A surface of exposed nonpolar side chains and loop backbone poses an awkward problem: a binder has to cover the greasy parts without stranding polar groups away from water. The target here, a SnoaL-like domain-containing protein from Actinomycetes, presented such a site, built mostly from helices and loops. The binder was a nanobody of 118 residues.

Target sequence: MTAQTRETVQAYHRARFDGDVTAAAAELAGTFTFRSPLIESADTRGHLDGLAAFVGIVTGVDLISELYGETEATLVYDVHTATPVGTQHTAEHFRLRDGKIEAITLIFDATRWHPLMAAVQR

Starting nanobody: QLQLVESGGGLVQAGGSLRLSCTASGSGIGMGWFRQGPGKEREFVASIFWIDGGTYYADSVKGRFTISRDNAKNTLYLQMNSLKSEDTAVYYCAALYFDSGLRLLNHWGKGTRVTVSS

Backbone model:
Amino acid sequence: MTAQTRETVQAYHRARFDGDVTAAAAELAGTFTFRSPLIESADTRGHLDGLAAFVGIVTGVDLISELYGETEATLVYDVHTATPVGTQHTAEHFRLRDGKIEAITLIFDATRWHPLMAAVQR
Amino acid sequence: QLQLVESGGGLVQAGGSLRLSCTASGSGIGMGWFRQGPGKEREFVASIFWIDGGTYYADSVKGRFTISRDNAKNTLYLQMNSLKSEDTAVYYCAALYFDSGLRLLNHWGKGTRVTVSS
């Protein structure tokens, strides 16, 4: 149901940016997969490790749009980071199965992340 | 791998100042200060990045805290002014690494305790 999809996705979104990785993980299916412009594919462990790291430098999140279907959802939001990247404009697509998130696809411009990720202390 | 040693914590009255130091033996893409207050999750305080020297602060400390480094001594500093009781926490220095998946590969020291009395 769309109401269940909304509740699951909202709980996940809230939990992850509150830094409650355990509560966020509870919304993920056992078959969960993740991808982004920086990761071709990750399972639950790979995603949660990256999420914990990323949330550590997030200074704010502004939700712009939410769209919910029966078994999918899309969130559009800005993530403010304490990095030279600054604000990441993000679209996030969710696919659900049996009331759990089965797949996440993140969509954002990685251009500003690449030089930061390559930099090393001189 | 990296060794990070924090120092400079102590007891200070509200309105006072402290300077924390972090001696590092390695590198990353930047360094930062994090803190964990009583019964709270660890939270971001300040960061500095090598690519552009940019500094970043949590809203709760902006204008009061200043992050800086001394590259010759491989030492990171956090100057904390106008301290408040809410700043009471164990402060951790971290070397910041991000892999291609934005995974933060931090190395943490034991922390240094800051207690702000009213």

All structures and binding outcomes here were predicted by computer, and none was measured. Numbering runs sequentially along each chain and follows no antibody scheme.

## Step 1: Ser100Pro

Ser100 of the binder, which only grazed target Leu38, Ile39 and Met117, was replaced by proline. This presumably made the binder inferior to the baseline, at this point the starting design. The variant could not be placed reliably on the target. Proline restricts the backbone and removes an amide hydrogen, either of which may have disturbed the loop.

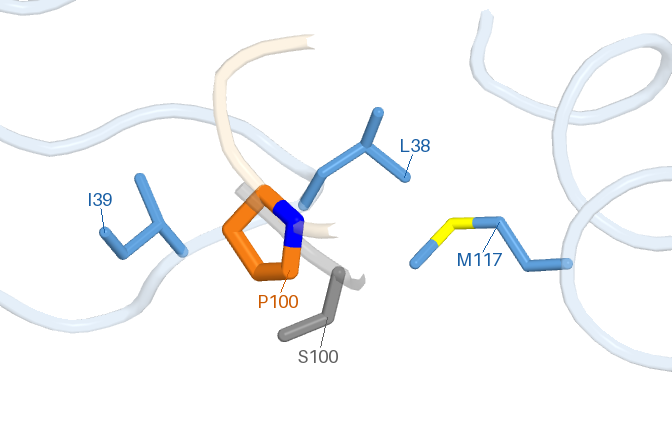
Ser100Pro near target Leu38, Ile39 and Met117, with the old side chain gray, the new one orange and target residues blue. Only one of the repeated predictions is pictured each time, with dashes for its possible hydrogen bonds; the text counts only contacts that most of the models share.

## Step 2: Ser47Asn

Asparagine replaced binder Ser47, which hydrogen-bonded to the backbone of target Ala82. The prediction placed this variant below the baseline. No trustworthy pose emerged, but the longer amide may not have fitted where a small hydroxyl reached the backbone.

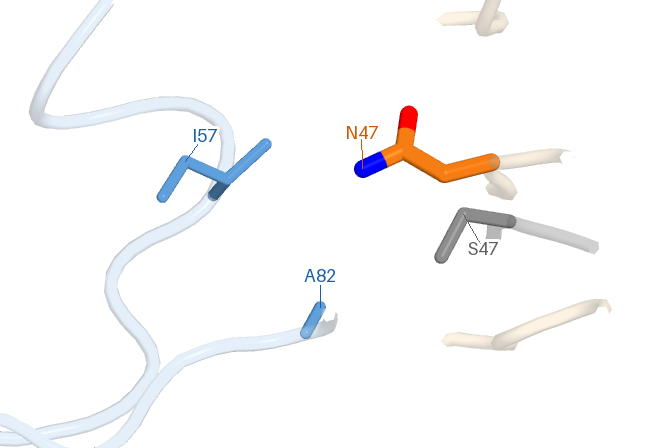
Ser47Asn beside target Ile57 and Ala82.

## Step 3: Gly28Thr

Binder Gly28, which shared a main-chain hydrogen bond with target Gln121, became threonine. Predicted binding was impaired. The geometry of the complex was uncertain, though a side chain branched at its beta carbon could have disfavored the backbone conformation that this bond needed.

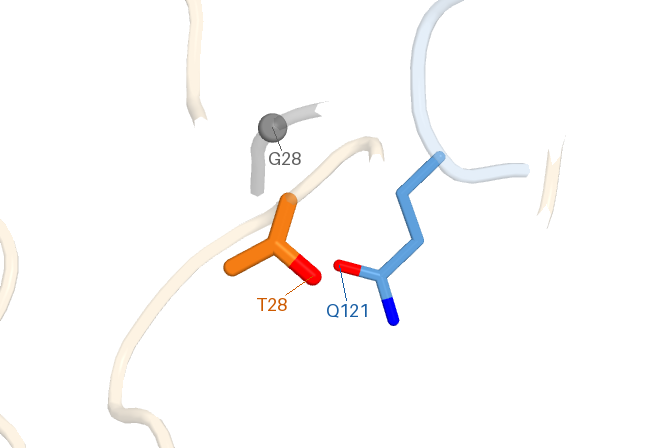
Gly28Thr laid onto the earlier pose, with target Gln121.

## Step 4: Phe49Trp

Binder Phe49, lying against target Thr83, Pro84 and Leu116, was enlarged to tryptophan. The computed verdict was improved binding, and this variant became the baseline.

Trp49 still rested on Thr83 and Pro84 and added a hydrogen bond to the backbone of target Ala82. An indole offers both a flat face and an NH donor, which probably suited a loop exposing a proline ring and backbone carbonyls. That apparently outweighed the loss of packing between binder Trp50 and target Gln121, and between binder Ile51 and target Ala119.

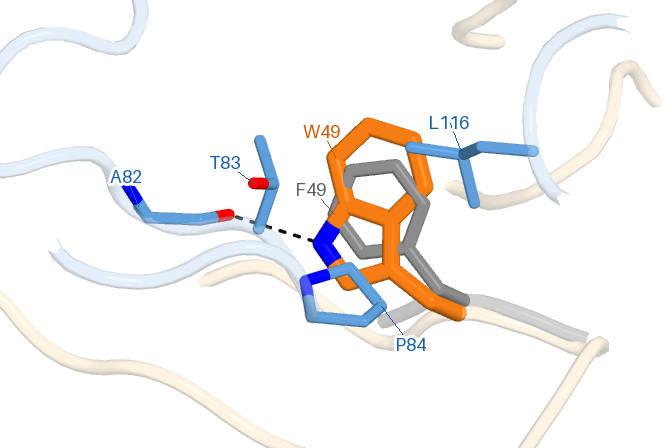
Phe49Trp among target Ala82, Thr83, Pro84 and Leu116.

## Step 5: Trp49Tyr

Tyrosine replaced the new Trp49, which bonded to target Ala82 and covered Thr83 and Pro84. The variant was predicted to be a poorer binder, so tryptophan stayed. There was no dependable pose to inspect. Tyrosine can also donate a hydrogen bond, but from the tip of its ring, perhaps the wrong place for Ala82.

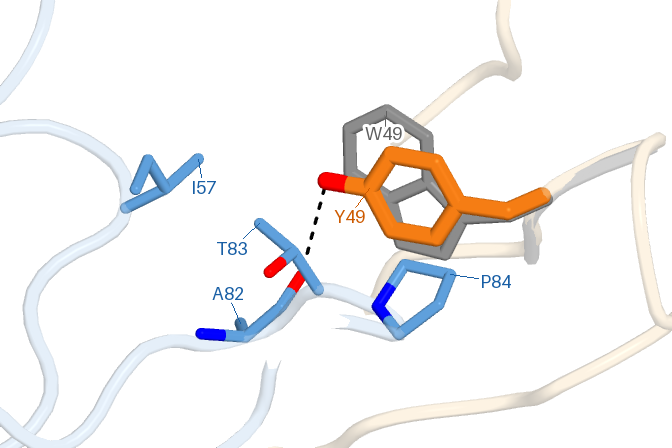
Trp49Tyr with target Ile57, Ala82, Thr83 and Pro84.

## Step 6: Tyr56Leu

Binder Tyr56, which lay along target Ala82, Thr83 and Pro84, became leucine. Modelled binding deteriorated sharply, and the complex had no well-defined arrangement. Leucine is hydrophobic, but its branched shape probably could not reproduce the broad contact of a ring.

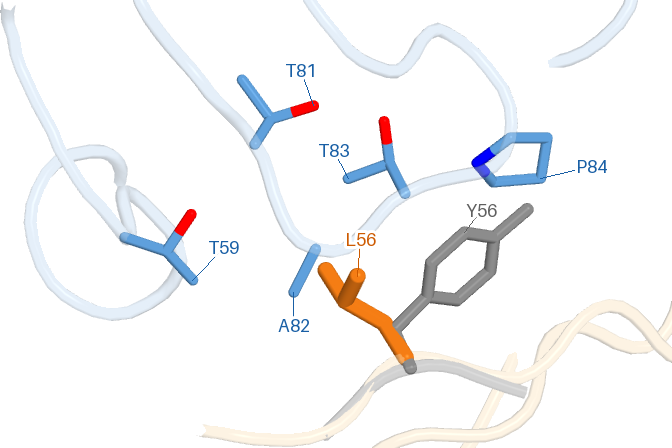
Tyr56Leu laid onto the earlier pose, near target Thr59 and Thr81 through Pro84.

## Step 7: Asp52Trp

Tryptophan took the place of binder Asp52, which leaned on target Pro84. The result was expected to bind far less well than the baseline. With no reliable pose, the cause was open: the indole may have been too large, or the carboxylate may have helped shape the binder's own loop.

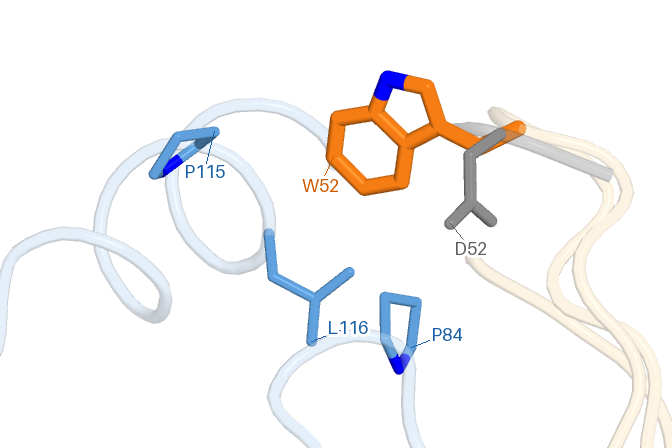
Asp52Trp laid onto the earlier pose, with target Pro84, Pro115 and Leu116.

## Step 8: Ile51Leu

Binder Ile51, nestled among target Pro84, Pro115 and Leu116, was exchanged for its isomer leucine. The calculation put it about level with the baseline, and isoleucine was kept. Leucine touched the same residues, suggesting that this patch needed aliphatic bulk more than a particular branching.

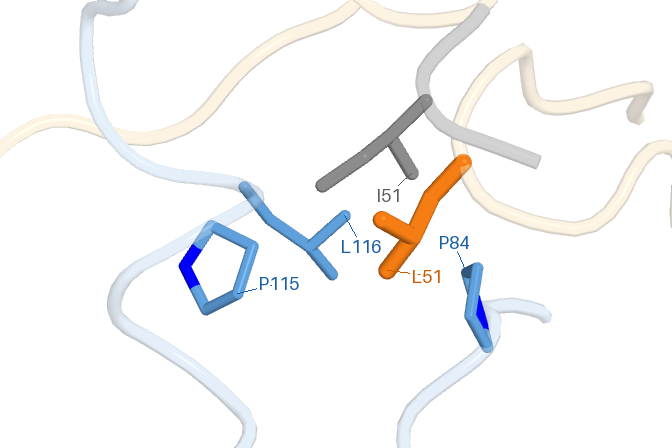
Ile51Leu against target Pro84, Pro115 and Leu116.

## Step 9: Tyr56Asn

Asparagine replaced the binder's Tyr56 ring over target Ala82, Thr83 and Pro84. Predicted binding was severely impaired, with no convincing placement of the binder. A short polar amide would presumably cover little of this loop while being costly to strip of water.

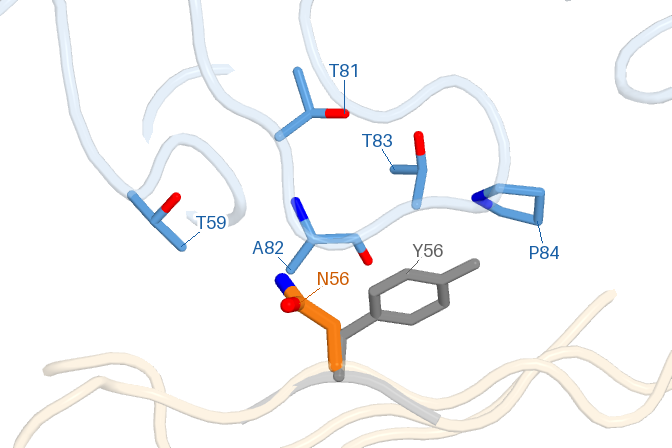
Tyr56Asn laid onto the earlier pose, near target Thr59 and Thr81 through Pro84.

## Step 10: Ser100Arg

Binder Ser100, now just brushing target Leu38 and Met117, became arginine. Computed binding held roughly steady, and the replacement was not carried forward.

Arg100 made only glancing contact with target Leu38, Ile39 and Met117. Elsewhere, binder Arg103 settled against target Asp49, while binder Phe44 left target Thr59. Tolerance of so large a residue suggested that proline's difficulty here had lain in the backbone.

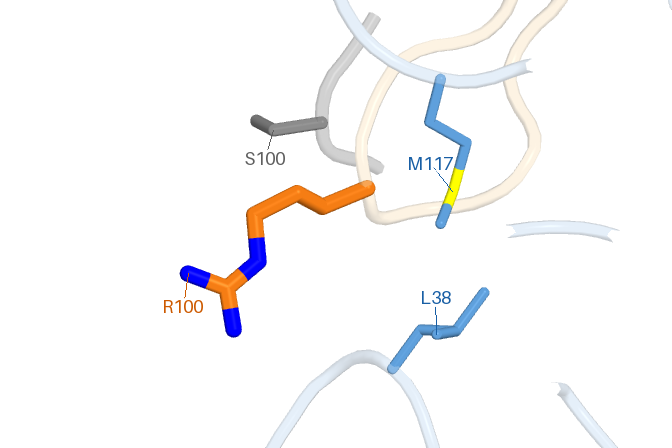
Ser100Arg near target Leu38 and Met117.

## Step 11: Tyr56Met

Methionine was next in place of binder Tyr56, against target Ala82, Thr83 and Pro84. The prediction was a much weaker binder, again without a settled pose. Branched, polar and flexible substitutes had all fared badly, pointing to a need for tyrosine's ring, its hydroxyl or both.

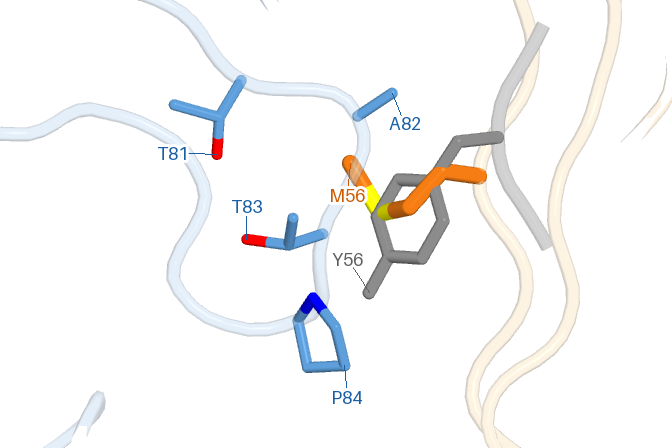
Tyr56Met beside target Thr81, Ala82, Thr83 and Pro84.

## Step 12: Gly28Ser

Serine replaced binder Gly28, which in this baseline had no persistent contact with the target. Modelled binding improved greatly, making Gly28Ser/Phe49Trp the baseline.

Ser28 formed the main-chain hydrogen bond to target Gln121. Binder Ile29 gained packing against target Met117, and binder Trp50 and Ile51 regained target Gln121 and Ala119, respectively. Because the bond used backbone atoms, the benefit was probably conformational: serine may have steadied a flexible loop without threonine's branching. Threonine had been tested alongside Phe49, however, so the comparison was imperfect.

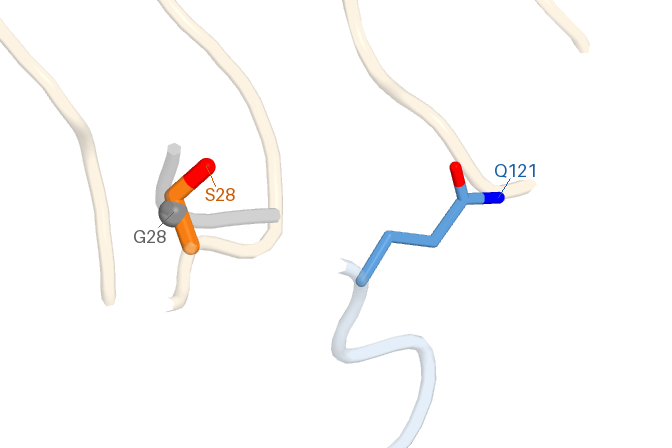
Gly28Ser next to target Gln121.

## Step 13: Gly26Trp

Binder Gly26, at the fringe of target Gln121 and Arg122, became tryptophan. This presumably left the binder inferior to the baseline.

The indole lay against target Val120 and Arg122, and binder Phe98 picked up target Leu116. However, binder Ser28 lost its bond to Gln121, and its neighbor Ile29 came away from target Met117 and Val120. The new ring seemed to displace interactions worth more than its own.

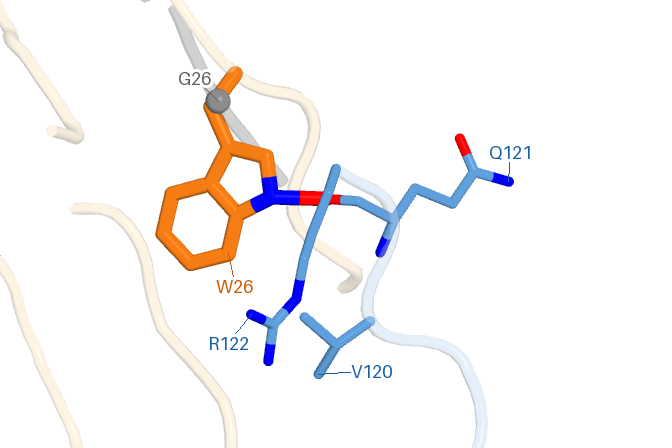
Gly26Trp with target Val120, Gln121 and Arg122.

## Step 14: Asp52Tyr

Tyrosine replaced binder Asp52, still in contact with target Pro84. The prediction ranked it far below the baseline.

Tyr52 reached target Arg112 and Pro115 as well as Pro84. Binder Phe44 gained target Ile57, and binder Phe98 gained packing and a main-chain hydrogen bond with target Leu116. Yet binder Ser28 and Ile29 again lost their hold on target Gln121, Met117 and Val120. Accommodating a bulky ring may have pulled that part of the interface apart.

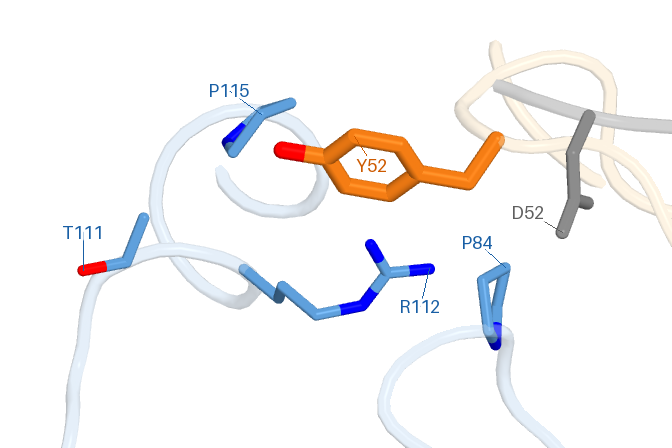
Asp52Tyr with target Pro84, Thr111, Arg112 and Pro115, the old binder laid onto the new pose.

## Step 15: Leu102Gly

Binder Leu102, then packed against target Leu38, Phe108 and Trp113, was cut back to glycine. Predicted binding was improved, and the replacement joined the baseline.

Gly102 merely skimmed target Leu38, Ile39 and Met117, and the gains lay elsewhere. Binder Arg103 formed a salt bridge with target Asp49 and a hydrogen bond to the backbone of target Gly46, while binder Tyr56 bonded to the backbone of target Thr83. Less bulk or a freer backbone plausibly let the loop bring its arginine up to the target helix.

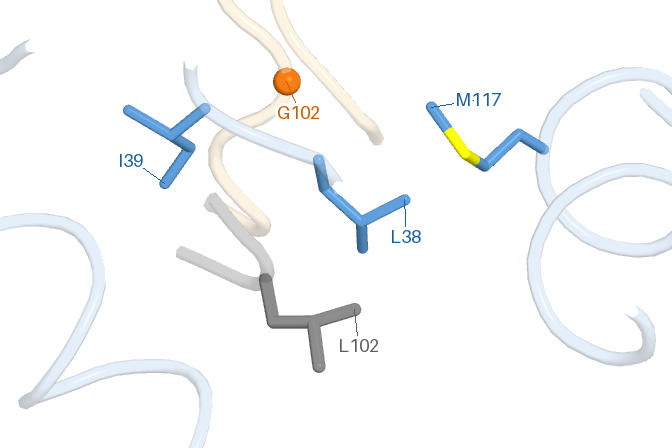
Leu102Gly with target Leu38, Ile39 and Met117, the old binder laid onto the new pose.

## Step 16: Trp49Tyr

Tyrosine was tried in the updated baseline, where binder Trp49 bonded to the backbone of target Ala82 and contacted Ala82, Thr83, Pro84 and Leu116. The computed verdict was much worse binding.

The pose shifted, with Tyr49 bonding to the backbone of target Trp113 and Met117 and resting on Trp113 and Leu116. Binder Ile29 lost target Met117 and Val120, and binder Tyr56 lost its bond to target Thr83. The indole had probably helped hold the whole interface in register.

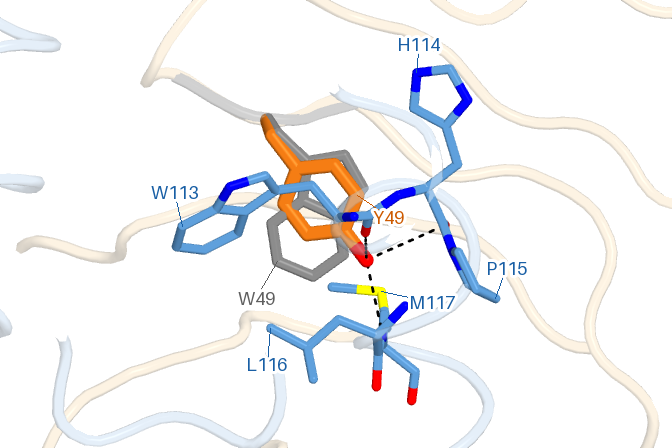
Trp49Tyr with target Trp113 through Met117, the old binder laid onto the new pose.

## Step 17: Asp52Trp

Binder Asp52, beside target Pro84, was changed to tryptophan in this same background. The variant was predicted to be a greatly impaired binder. It yielded no credible pose, so contacts could not explain the result, though it agreed with the earlier aromatic replacements here.

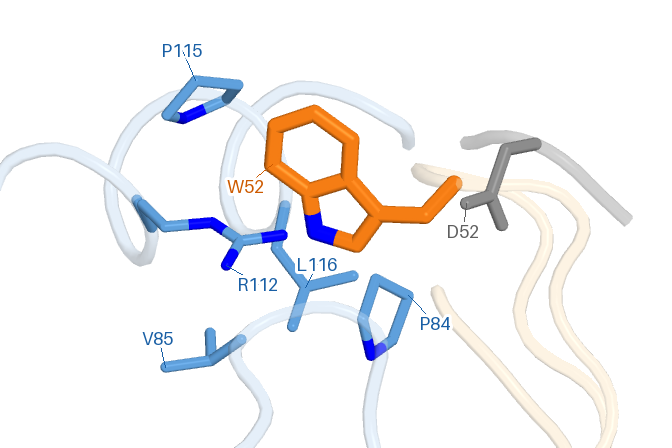
Asp52Trp laid onto the earlier pose, with target Pro84, Val85, Arg112, Pro115 and Leu116.

## The best design and what the site favored

The top-ranked variant was Gly28Ser/Phe49Trp/Leu102Gly. It had a confidently modelled interface and was predicted to bind far better than the start.

Final sequence: QLQLVESGGGLVQAGGSLRLSCTASGSSIGMGWFRQGPGKEREFVASIWWIDGGTYYADSVKGRFTISRDNAKNTLYLQMNSLKSEDTAVYYCAALYFDSGGRLLNHWGKGTRVTVSS

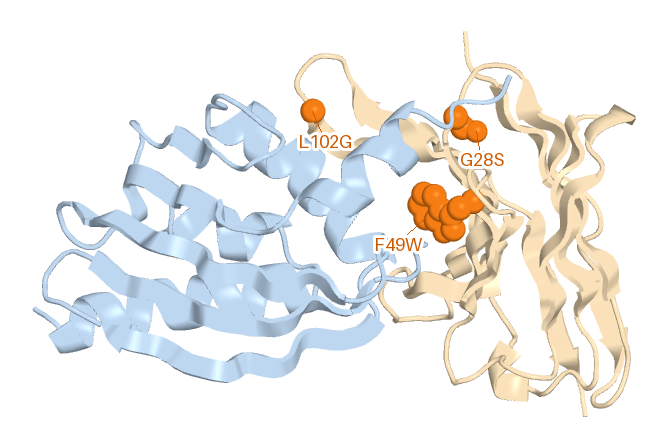
The final complex, with the target pale blue, the binder pale orange and side chains that differ from the start as orange spheres.

At the target's Ala82 to Pro84 loop, the predictions favored aromatic residues that could also hydrogen-bond to backbone, namely binder Trp49 and Tyr56. Around them they favored compact Ser47 and Asp52, with isoleucine or leucine at 51 spanning target Pro84, Pro115 and Leu116.

Toward the target's C-terminus, they favored serine at binder position 28, its backbone bonded to target Gln121, with neighboring Ile29 covering the nonpolar side chains. Along the helix bearing target Asp49, they favored glycine at binder position 102 next to a salt-bridging Arg103. The roles of Ile29 and Arg103 rested on contacts alone, since neither was replaced. Position 100 accepted serine or arginine.

The predictions argued against bulky aromatics at binder positions 26 and 52, threonine at 28, asparagine at 47, tyrosine in place of Trp49, nonaromatic residues at 56 and proline at 100. Extra packing was not favored when it cost the existing hydrogen bonds to the target's backbone.